Scientist: The surface our nanobody covers is mostly helical, with hydrophobic patches, charged side chains and an adjoining loop. It belongs to an ATPase domain protein from Fibrobacter.

The target is: MQNWVKEIVVDSKFENVKTLTDFVESSLEPLNPSPKAIMQIGVAIDELFSNVVRYSGSSNMKLILNVNEDVLTAKLTFIDEGVAYDPLKKTDPDVSLPAEDREIGGLGIFLVKKIMDGVEYKRDGEKNVLTVVKKLG

The starting binder, numbered sequentially rather than by an antibody scheme, is: QVQLQESGGGLVQAGGSLRLSCVASGRIFADLTVVWFRQAPGKERKFVAAIYKGLGIYAESVKGRFTISRDNAKNTVHLQMNSLKPEDTAVYYCHSYHARSGLHYWGKGTQVTVSS

Predicted complex (target, then binder):
Amino acid sequence: MQNWVKEIVVDSKFENVKTLTDFVESSLEPLNPSPKAIMQIGVAIDELFSNVVRYSGSSNMKLILNVNEDVLTAKLTFIDEGVAYDPLKKTDPDVSLPAEDREIGGLGIFLVKKIMDGVEYKRDGEKNVLTVVKKLG
Amino acid sequence: QVQLQESGGGLVQAGGSLRLSCVASGRIFADLTVVWFRQAPGKERKFVAAIYKGLGIYAESVKGRFTISRDNAKNTVHLQMNSLKPEDTAVYYCHSYHARSGLHYWGKGTQVTVSS
Repeated sequence: MQNWVKEIVVDSKFENVKTLTDFVESSLEPLNPSPKAIMQIGVAIDELFSNVVRYSGSSNMKLILNVNEDVLTAKLTFIDEGVAYDPLKKTDPDVSLPAEDREIGGLGIFLVKKIMDGVEYKRDGEKNVLTVVKKLG
Repeated sequence: QVQLQESGGGLVQAGGSLRLSCVASGRIFADLTVVWFRQAPGKERKFVAAIYKGLGIYAESVKGRFTISRDNAKNTVHLQMNSLKPEDTAVYYCHSYHARSGLHYWGKGTQVTVSS
């Protein structure tokens, strides 16, 4: 029975999507996670970190990886100190609207919600804290 | 401007199959998430399937019957639709977006009609 935590801080630049995915994939590799779960986590990292880069105004972001090996579950927490920005509230896309009139961030979060086992946001003091949960098996 | 072109729609009997294709002019699909939506007359557009790199993501109503795939050599995304039902009748739209640039593109749609 092991719970463990690792974390990384990156500059808020699109090139660091790979830094984050490499960090998570290498950390989870010893658990032999399903390839599907790893790719789904990759989607979440790409979409959520891209939102931080575009909208938060923060110069960096912390990613915290919590793993519960007993239930083979990963929790990823995205933390920045930018302006208050709740991606879960700003744009749930109305997919019935013509695409030329819609903001892009809403579709990404729609896919994240569809593939993660849990998603939540809170503003904690001056920090945006967004958490996703994914079973690895 | 990037334009998406859907093809492969048509009329088919229930139980039959169709293969939809989506091609982007002037842009490579390699870094894009590609999503298929469908819209029946008078209804909202509904999510059907998406592909992110090699990961296929499906609506429950089509899981096991539809397969999304990417052919990078032809810069094309396909939606293979098997065991078609009359309720699959709709205009199918290909959508692509790039998370980092925030740009979205839609095709004009292709009609799929499944007769009883």

Colleague: Every structure and outcome here comes from prediction, with no binding measured. Substitutions always refer to the binder, and each round is compared with the incumbent, the best design so far.

Scientist: Round one is T33P+L55F+A99F. T33 grazes target E47 and L111, L55 rests on target M39 and Q40, and A99's backbone hydrogen-bonds to target R54. Does affinity improve?

Colleague: No, predicted affinity is far poorer. No reliable pose emerges, so the cause is unclear.

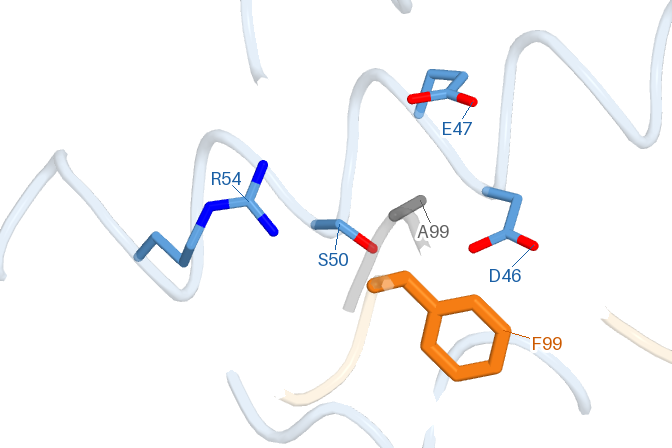
A99F overlaid on the earlier pose near target D46, E47 and R54, with the old side chain gray, the new orange and the target blue. These views use one predicted model apiece and draw its polar contacts as dashes; only those that persist from model to model count as bonds in the text.

Scientist: G102D replaces a CDR3 glycine that brushes target R54. Does binding go down?

Colleague: No, predicted binding rises sharply. D102 forms a salt bridge with R54, and binder A99 now packs against target D46 and E47. The charge pair probably anchors the loop. This becomes the incumbent.

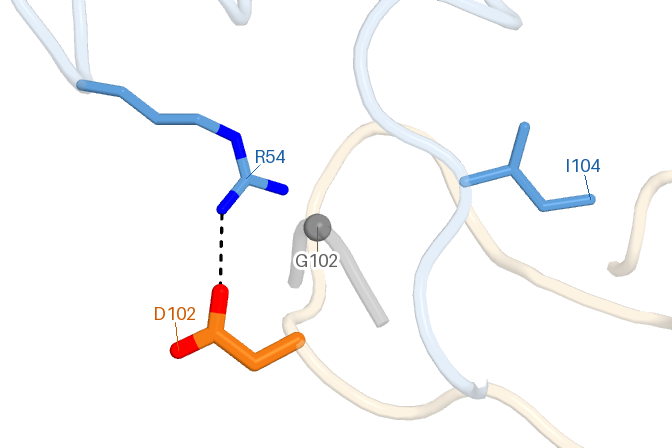
G102D with target R54 and I104.

Scientist: Take Y52F+G54V+A59G in CDR2. Y52 lies against target G42, V43 and D46, hydrogen-bonding to D46. G54 and A59 skim target M39 and K114, respectively. Gain or loss?

Colleague: A predicted loss. V54 packs on M39, but G59 loses contact and F52 keeps only V43. Removing the hydroxyl that bonds to D46 may contribute.

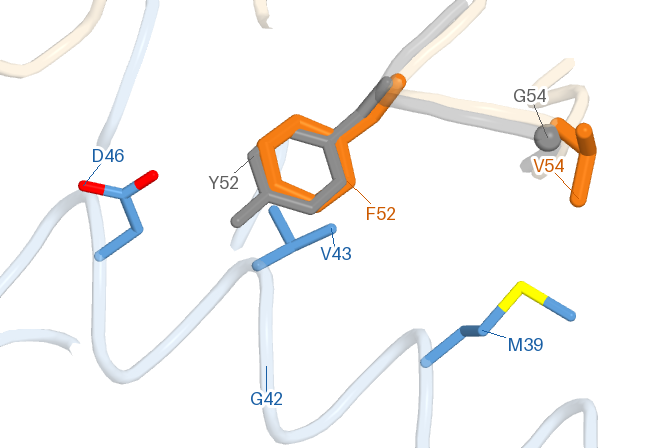
Y52F+G54V with target M39, V43 and D46.

Scientist: Judge I57Y+Y58W+S101T. I57 sits on target L111, K114 and I115, Y58 grazes K114, and S101's backbone bonds to target R54. Does binding drop?

Colleague: Yes, steeply in the prediction, with no dependable pose. Larger aromatics might crowd that helix.

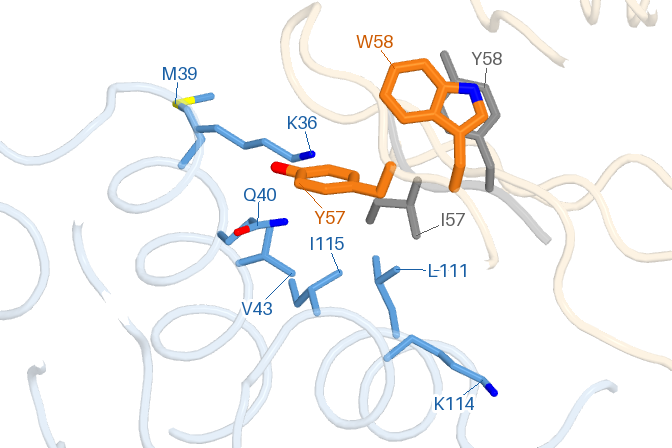
I57Y+Y58W with target L111, K114 and I115.

Scientist: Y52K alone replaces the tyrosine bonded to target D46. Is affinity better?

Colleague: No, predicted affinity is about equal. K52 forms salt bridges with target D46 and E47, and binder L55 gains target V43 and I115, while binder H95 loses target I104. The charge pairs may just offset the lost ring and hydroxyl. The incumbent stays.

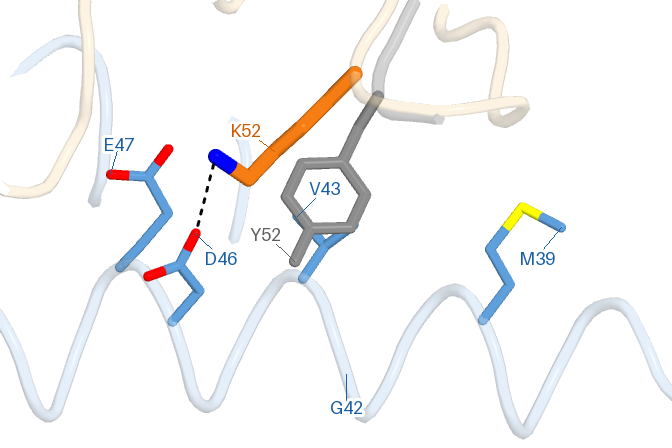
Y52K with target V43, D46 and E47.

Scientist: Next is V35L+A99G+R100H. V35 brushes target L107, and A99 contacts target D46, E47 and R54. R100 packs on target F14 and V17 and pairs with D46. Does binding fall?

Colleague: Yes, the computed fall is large. L35 makes no steady contact, G99 keeps only its backbone bond, and H100 retains F14 and a hydrogen bond to D46. Binder F37 and A50 also lose hydrophobic contacts, so looser packing is a plausible cause.

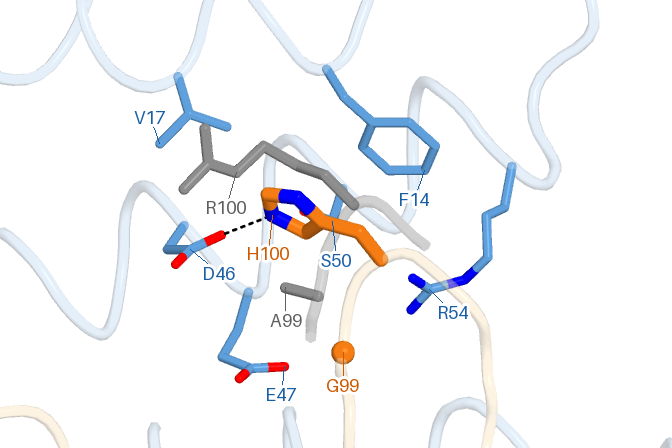
R100H+A99G with target F14, V17, D46 and R54.

Scientist: In A50P+H98F+H104N, A50 touches target L111, H98 grazes target R54, and H104 lies against target R102 and E103. Gain or loss?

Colleague: A heavy predicted loss, without a trustworthy pose. Proline could distort the strand entering CDR2, though it isn't tested alone.

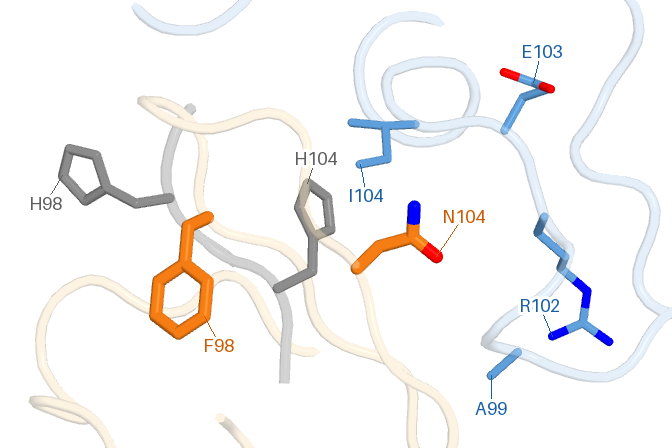
H104N+H98F with target R102, E103 and I104.

Scientist: Judge A99D+R100N+S101R. These CDR3 positions contact target F14, V17, D46, E47 and R54. Does binding drop?

Colleague: Yes, predicted binding plunges and the pose is uncertain. Repulsion could explain it: aspartate would face the target's acids, and arginine its R54.

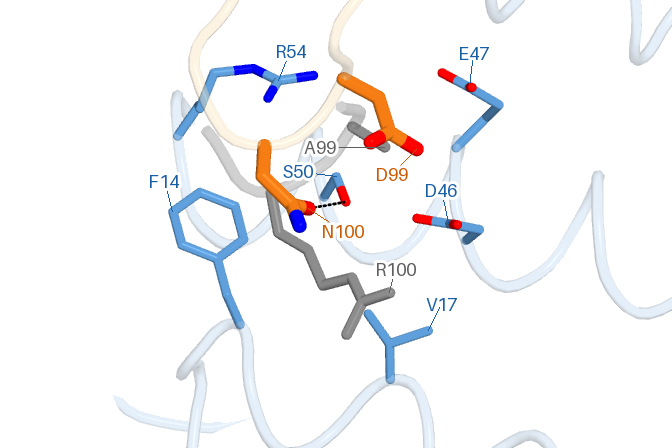
A99D+R100N with target F14, D46, E47 and R54.

Scientist: Consider I57D+Y97S+H104R. I57 covers target L111, K114 and I115. Y97 hydrogen-bonds to target E47 and packs on L107, and H104 meets target R102 and E103. Better affinity?

Colleague: No, far poorer in the model, which finds no convincing pose. Removing hydrophobic side chains at both 57 and 97 is a likely cost.

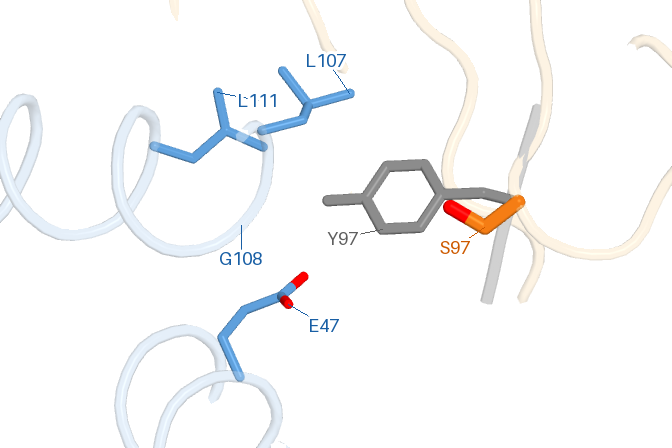
Y97S overlaid on the earlier pose, with target E47, L107 and L111.

Scientist: With V34F+Y58F+S101Y, V34 has no steady target contact, Y58 skims target K114, and S101's backbone bonds to target R54. Does binding go down?

Colleague: Yes, a long way by prediction. F34 and F58 add no contacts, and Y101 loses the R54 bond. Binder A99 leaves target D46 and E47, while binder D31 approaches the like-charged D46. CDR3 may be sitting less snugly.

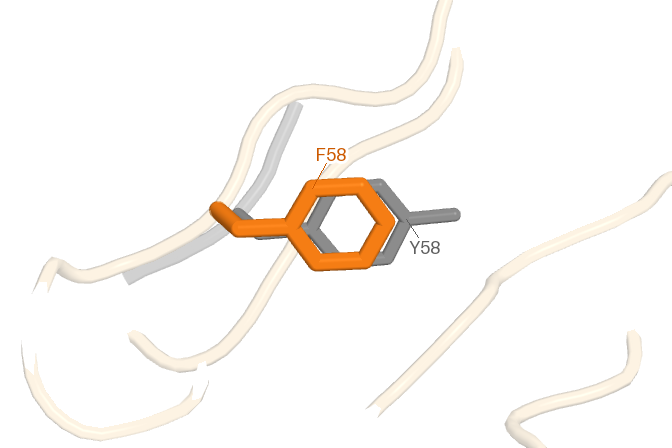
Y58F, with no target residue near enough to draw.

Scientist: What about V34F+G54R+D102G? V34 lacks steady contact, G54 brushes target M39, and D102 pairs with target R54. Gain or loss?

Colleague: A predicted loss. Binder R54 packs on M39 and F34 still contacts nothing, while G102 gives up the salt bridge. That probably matters most, given what G102D achieves alone.

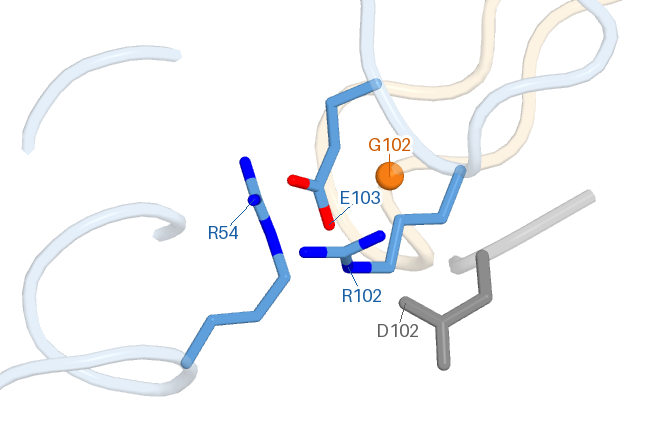
D102G with target R54, R102 and E103.

Scientist: Judge A50M+Y52F+I57D. A50 and I57 both touch target L111, I57 also meets K114 and I115, and Y52 bonds to target D46. Does binding drop?

Colleague: Yes, predicted binding drops sharply, leaving no credible pose. Aspartate at 57 again seems ill suited to a largely hydrophobic patch, but it has company both times.

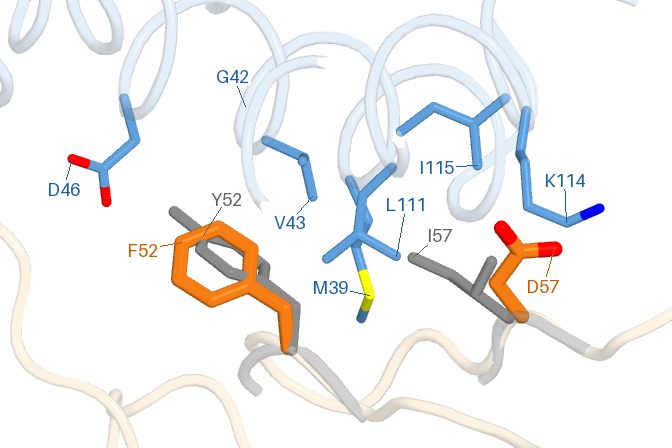
I57D+Y52F overlaid on the earlier pose, with target D46, L111 and I115.

Scientist: Now Y52K+A99S+R100Q. All three old residues contact target D46, with A99 also on target E47 and R54, and R100 on target F14 and V17. Is affinity better?

Colleague: Yes, predicted affinity is better. K52 pairs with D46 and E47, S99 hydrogen-bonds to D46 while keeping its backbone bond to R54, and Q100 touches only F14. Since Y52K alone is neutral, the CDR3 substitutions probably contribute, perhaps because lysine and serine together take over from R100 at D46. This becomes the incumbent.

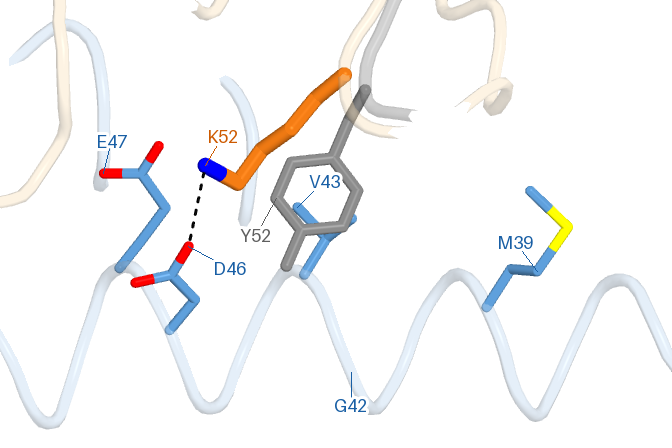
Y52K with target V43, D46 and E47.

Scientist: In K53G+S99A+Q100R, K53 grazes target M39 and D46, S99 bonds to target D46 and R54, and Q100 rests on target F14. Does binding go down?

Colleague: Yes, in the prediction it does. R100 regains its salt bridge, but A99 cannot offer D46 a hydroxyl and G53 loses contact. This suggests the serine and glutamine pairing suits K52 better, although K53G clouds the comparison.

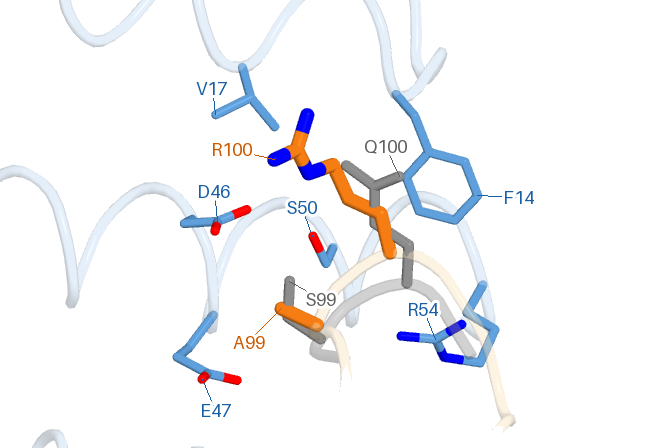
S99A+Q100R with target F14, D46 and R54.

Scientist: Take V35W+Q100D+D102Y. V35 skims target L107, Q100 touches target F14, and D102 pairs with target R54 while lying near the like-charged E103. Gain or loss?

Colleague: A large predicted loss. W35 reaches target L107, F110 and L111, but binder F47 and A50 lose L111. D100 hardly meets F14, and Y102 merely packs on R54. The added bulk may displace existing contacts while the charge anchor disappears.

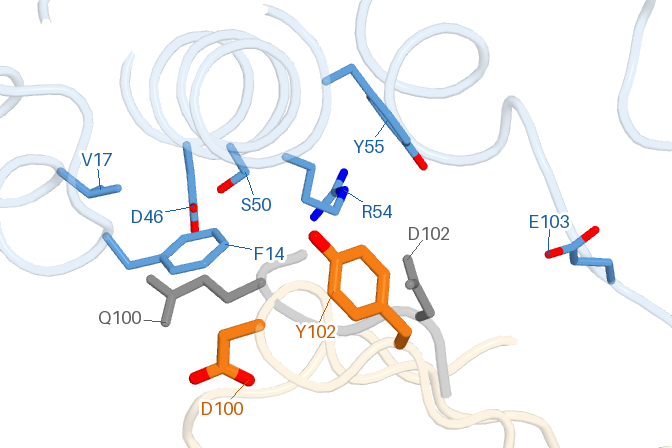
D102Y+Q100D with target F14, D46 and R54.

Scientist: Judge K53P+S99E+D102E. K53 brushes target M39 and D46, S99 bonds to D46, and both S99 and D102 engage target R54. Does binding drop?

Colleague: Yes, drastically in the model, with no settled pose. E102 preserves the charge, so I suspect the proline or the acid at 99, without being able to separate them.

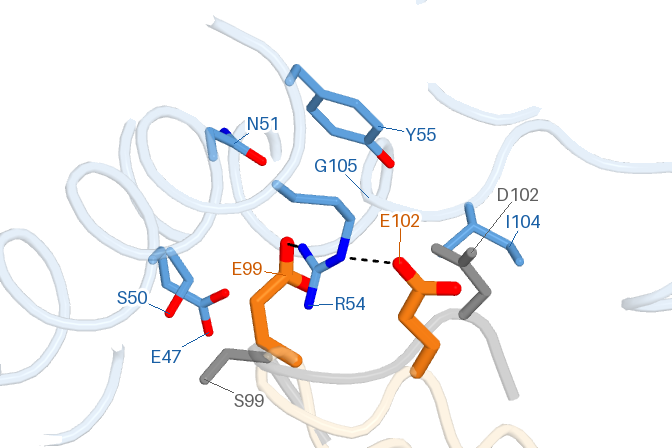
S99E+D102E with target E47, S50 and R54.

Scientist: For K53S+Y58F+S99D, K53 skims target M39 and D46, Y58 skims target K114, and S99 bonds to target D46 and R54. Better affinity?

Colleague: No, predicted affinity is far poorer. S53 and F58 make only glancing contact. D99 keeps the backbone bond to R54 but puts a negative charge beside D46, so repulsion is a likely contributor.

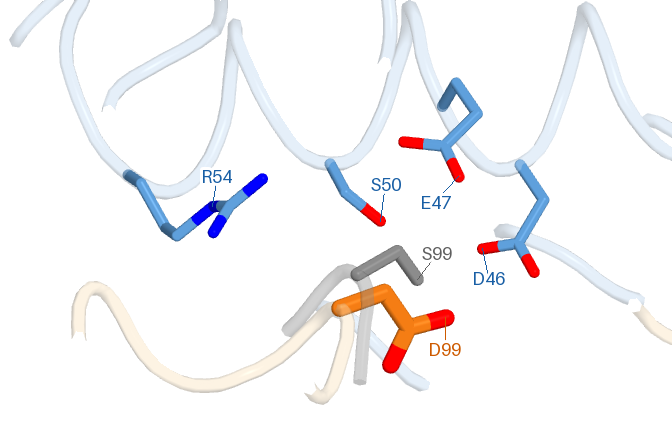
S99D with target D46, E47 and R54.

Scientist: Which design is best overall?

Colleague: The one carrying Y52K+A99S+R100Q+G102D. It has a confidently modelled interface and far better predicted binding than the start.

Its sequence is: QVQLQESGGGLVQAGGSLRLSCVASGRIFADLTVVWFRQAPGKERKFVAAIKKGLGIYAESVKGRFTISRDNAKNTVHLQMNSLKPEDTAVYYCHSYHSQSDLHYWGKGTQVTVSS

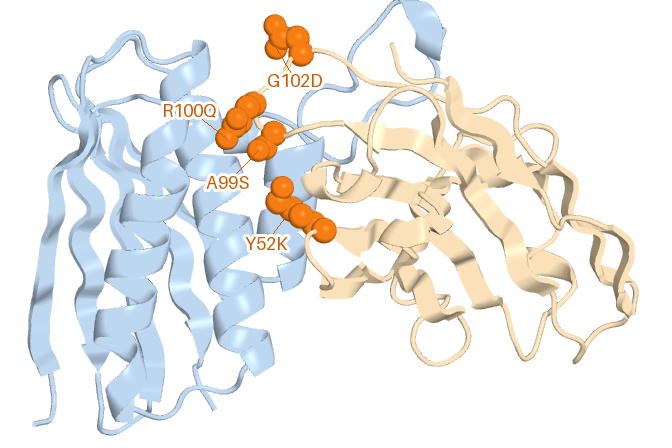
The final complex, with the target pale blue, the binder pale orange and the substituted side chains as orange spheres.

Scientist: So what does this target want from a binder?

Colleague: The predictions favor aspartate at binder 102, facing target R54, which also bonds to the binder backbone at 99 and 101. At target D46 and E47, they favor positive or hydrogen-bonding partners: K52 and S99, combined with Q100 on target F14, alongside the original Y97.

The rest is largely hydrophobic. Binder F47, A50, L55 and I57 together cover target M39, V43, F110, L111 and I115, while framework F37 and W106 meet target V95 and I104.

The predictions argue against acids at 99 or 57, removing the charge at 102, and extra bulk at 35 or 101. Those warnings come from combined substitutions, so they are less certain than the case for D102.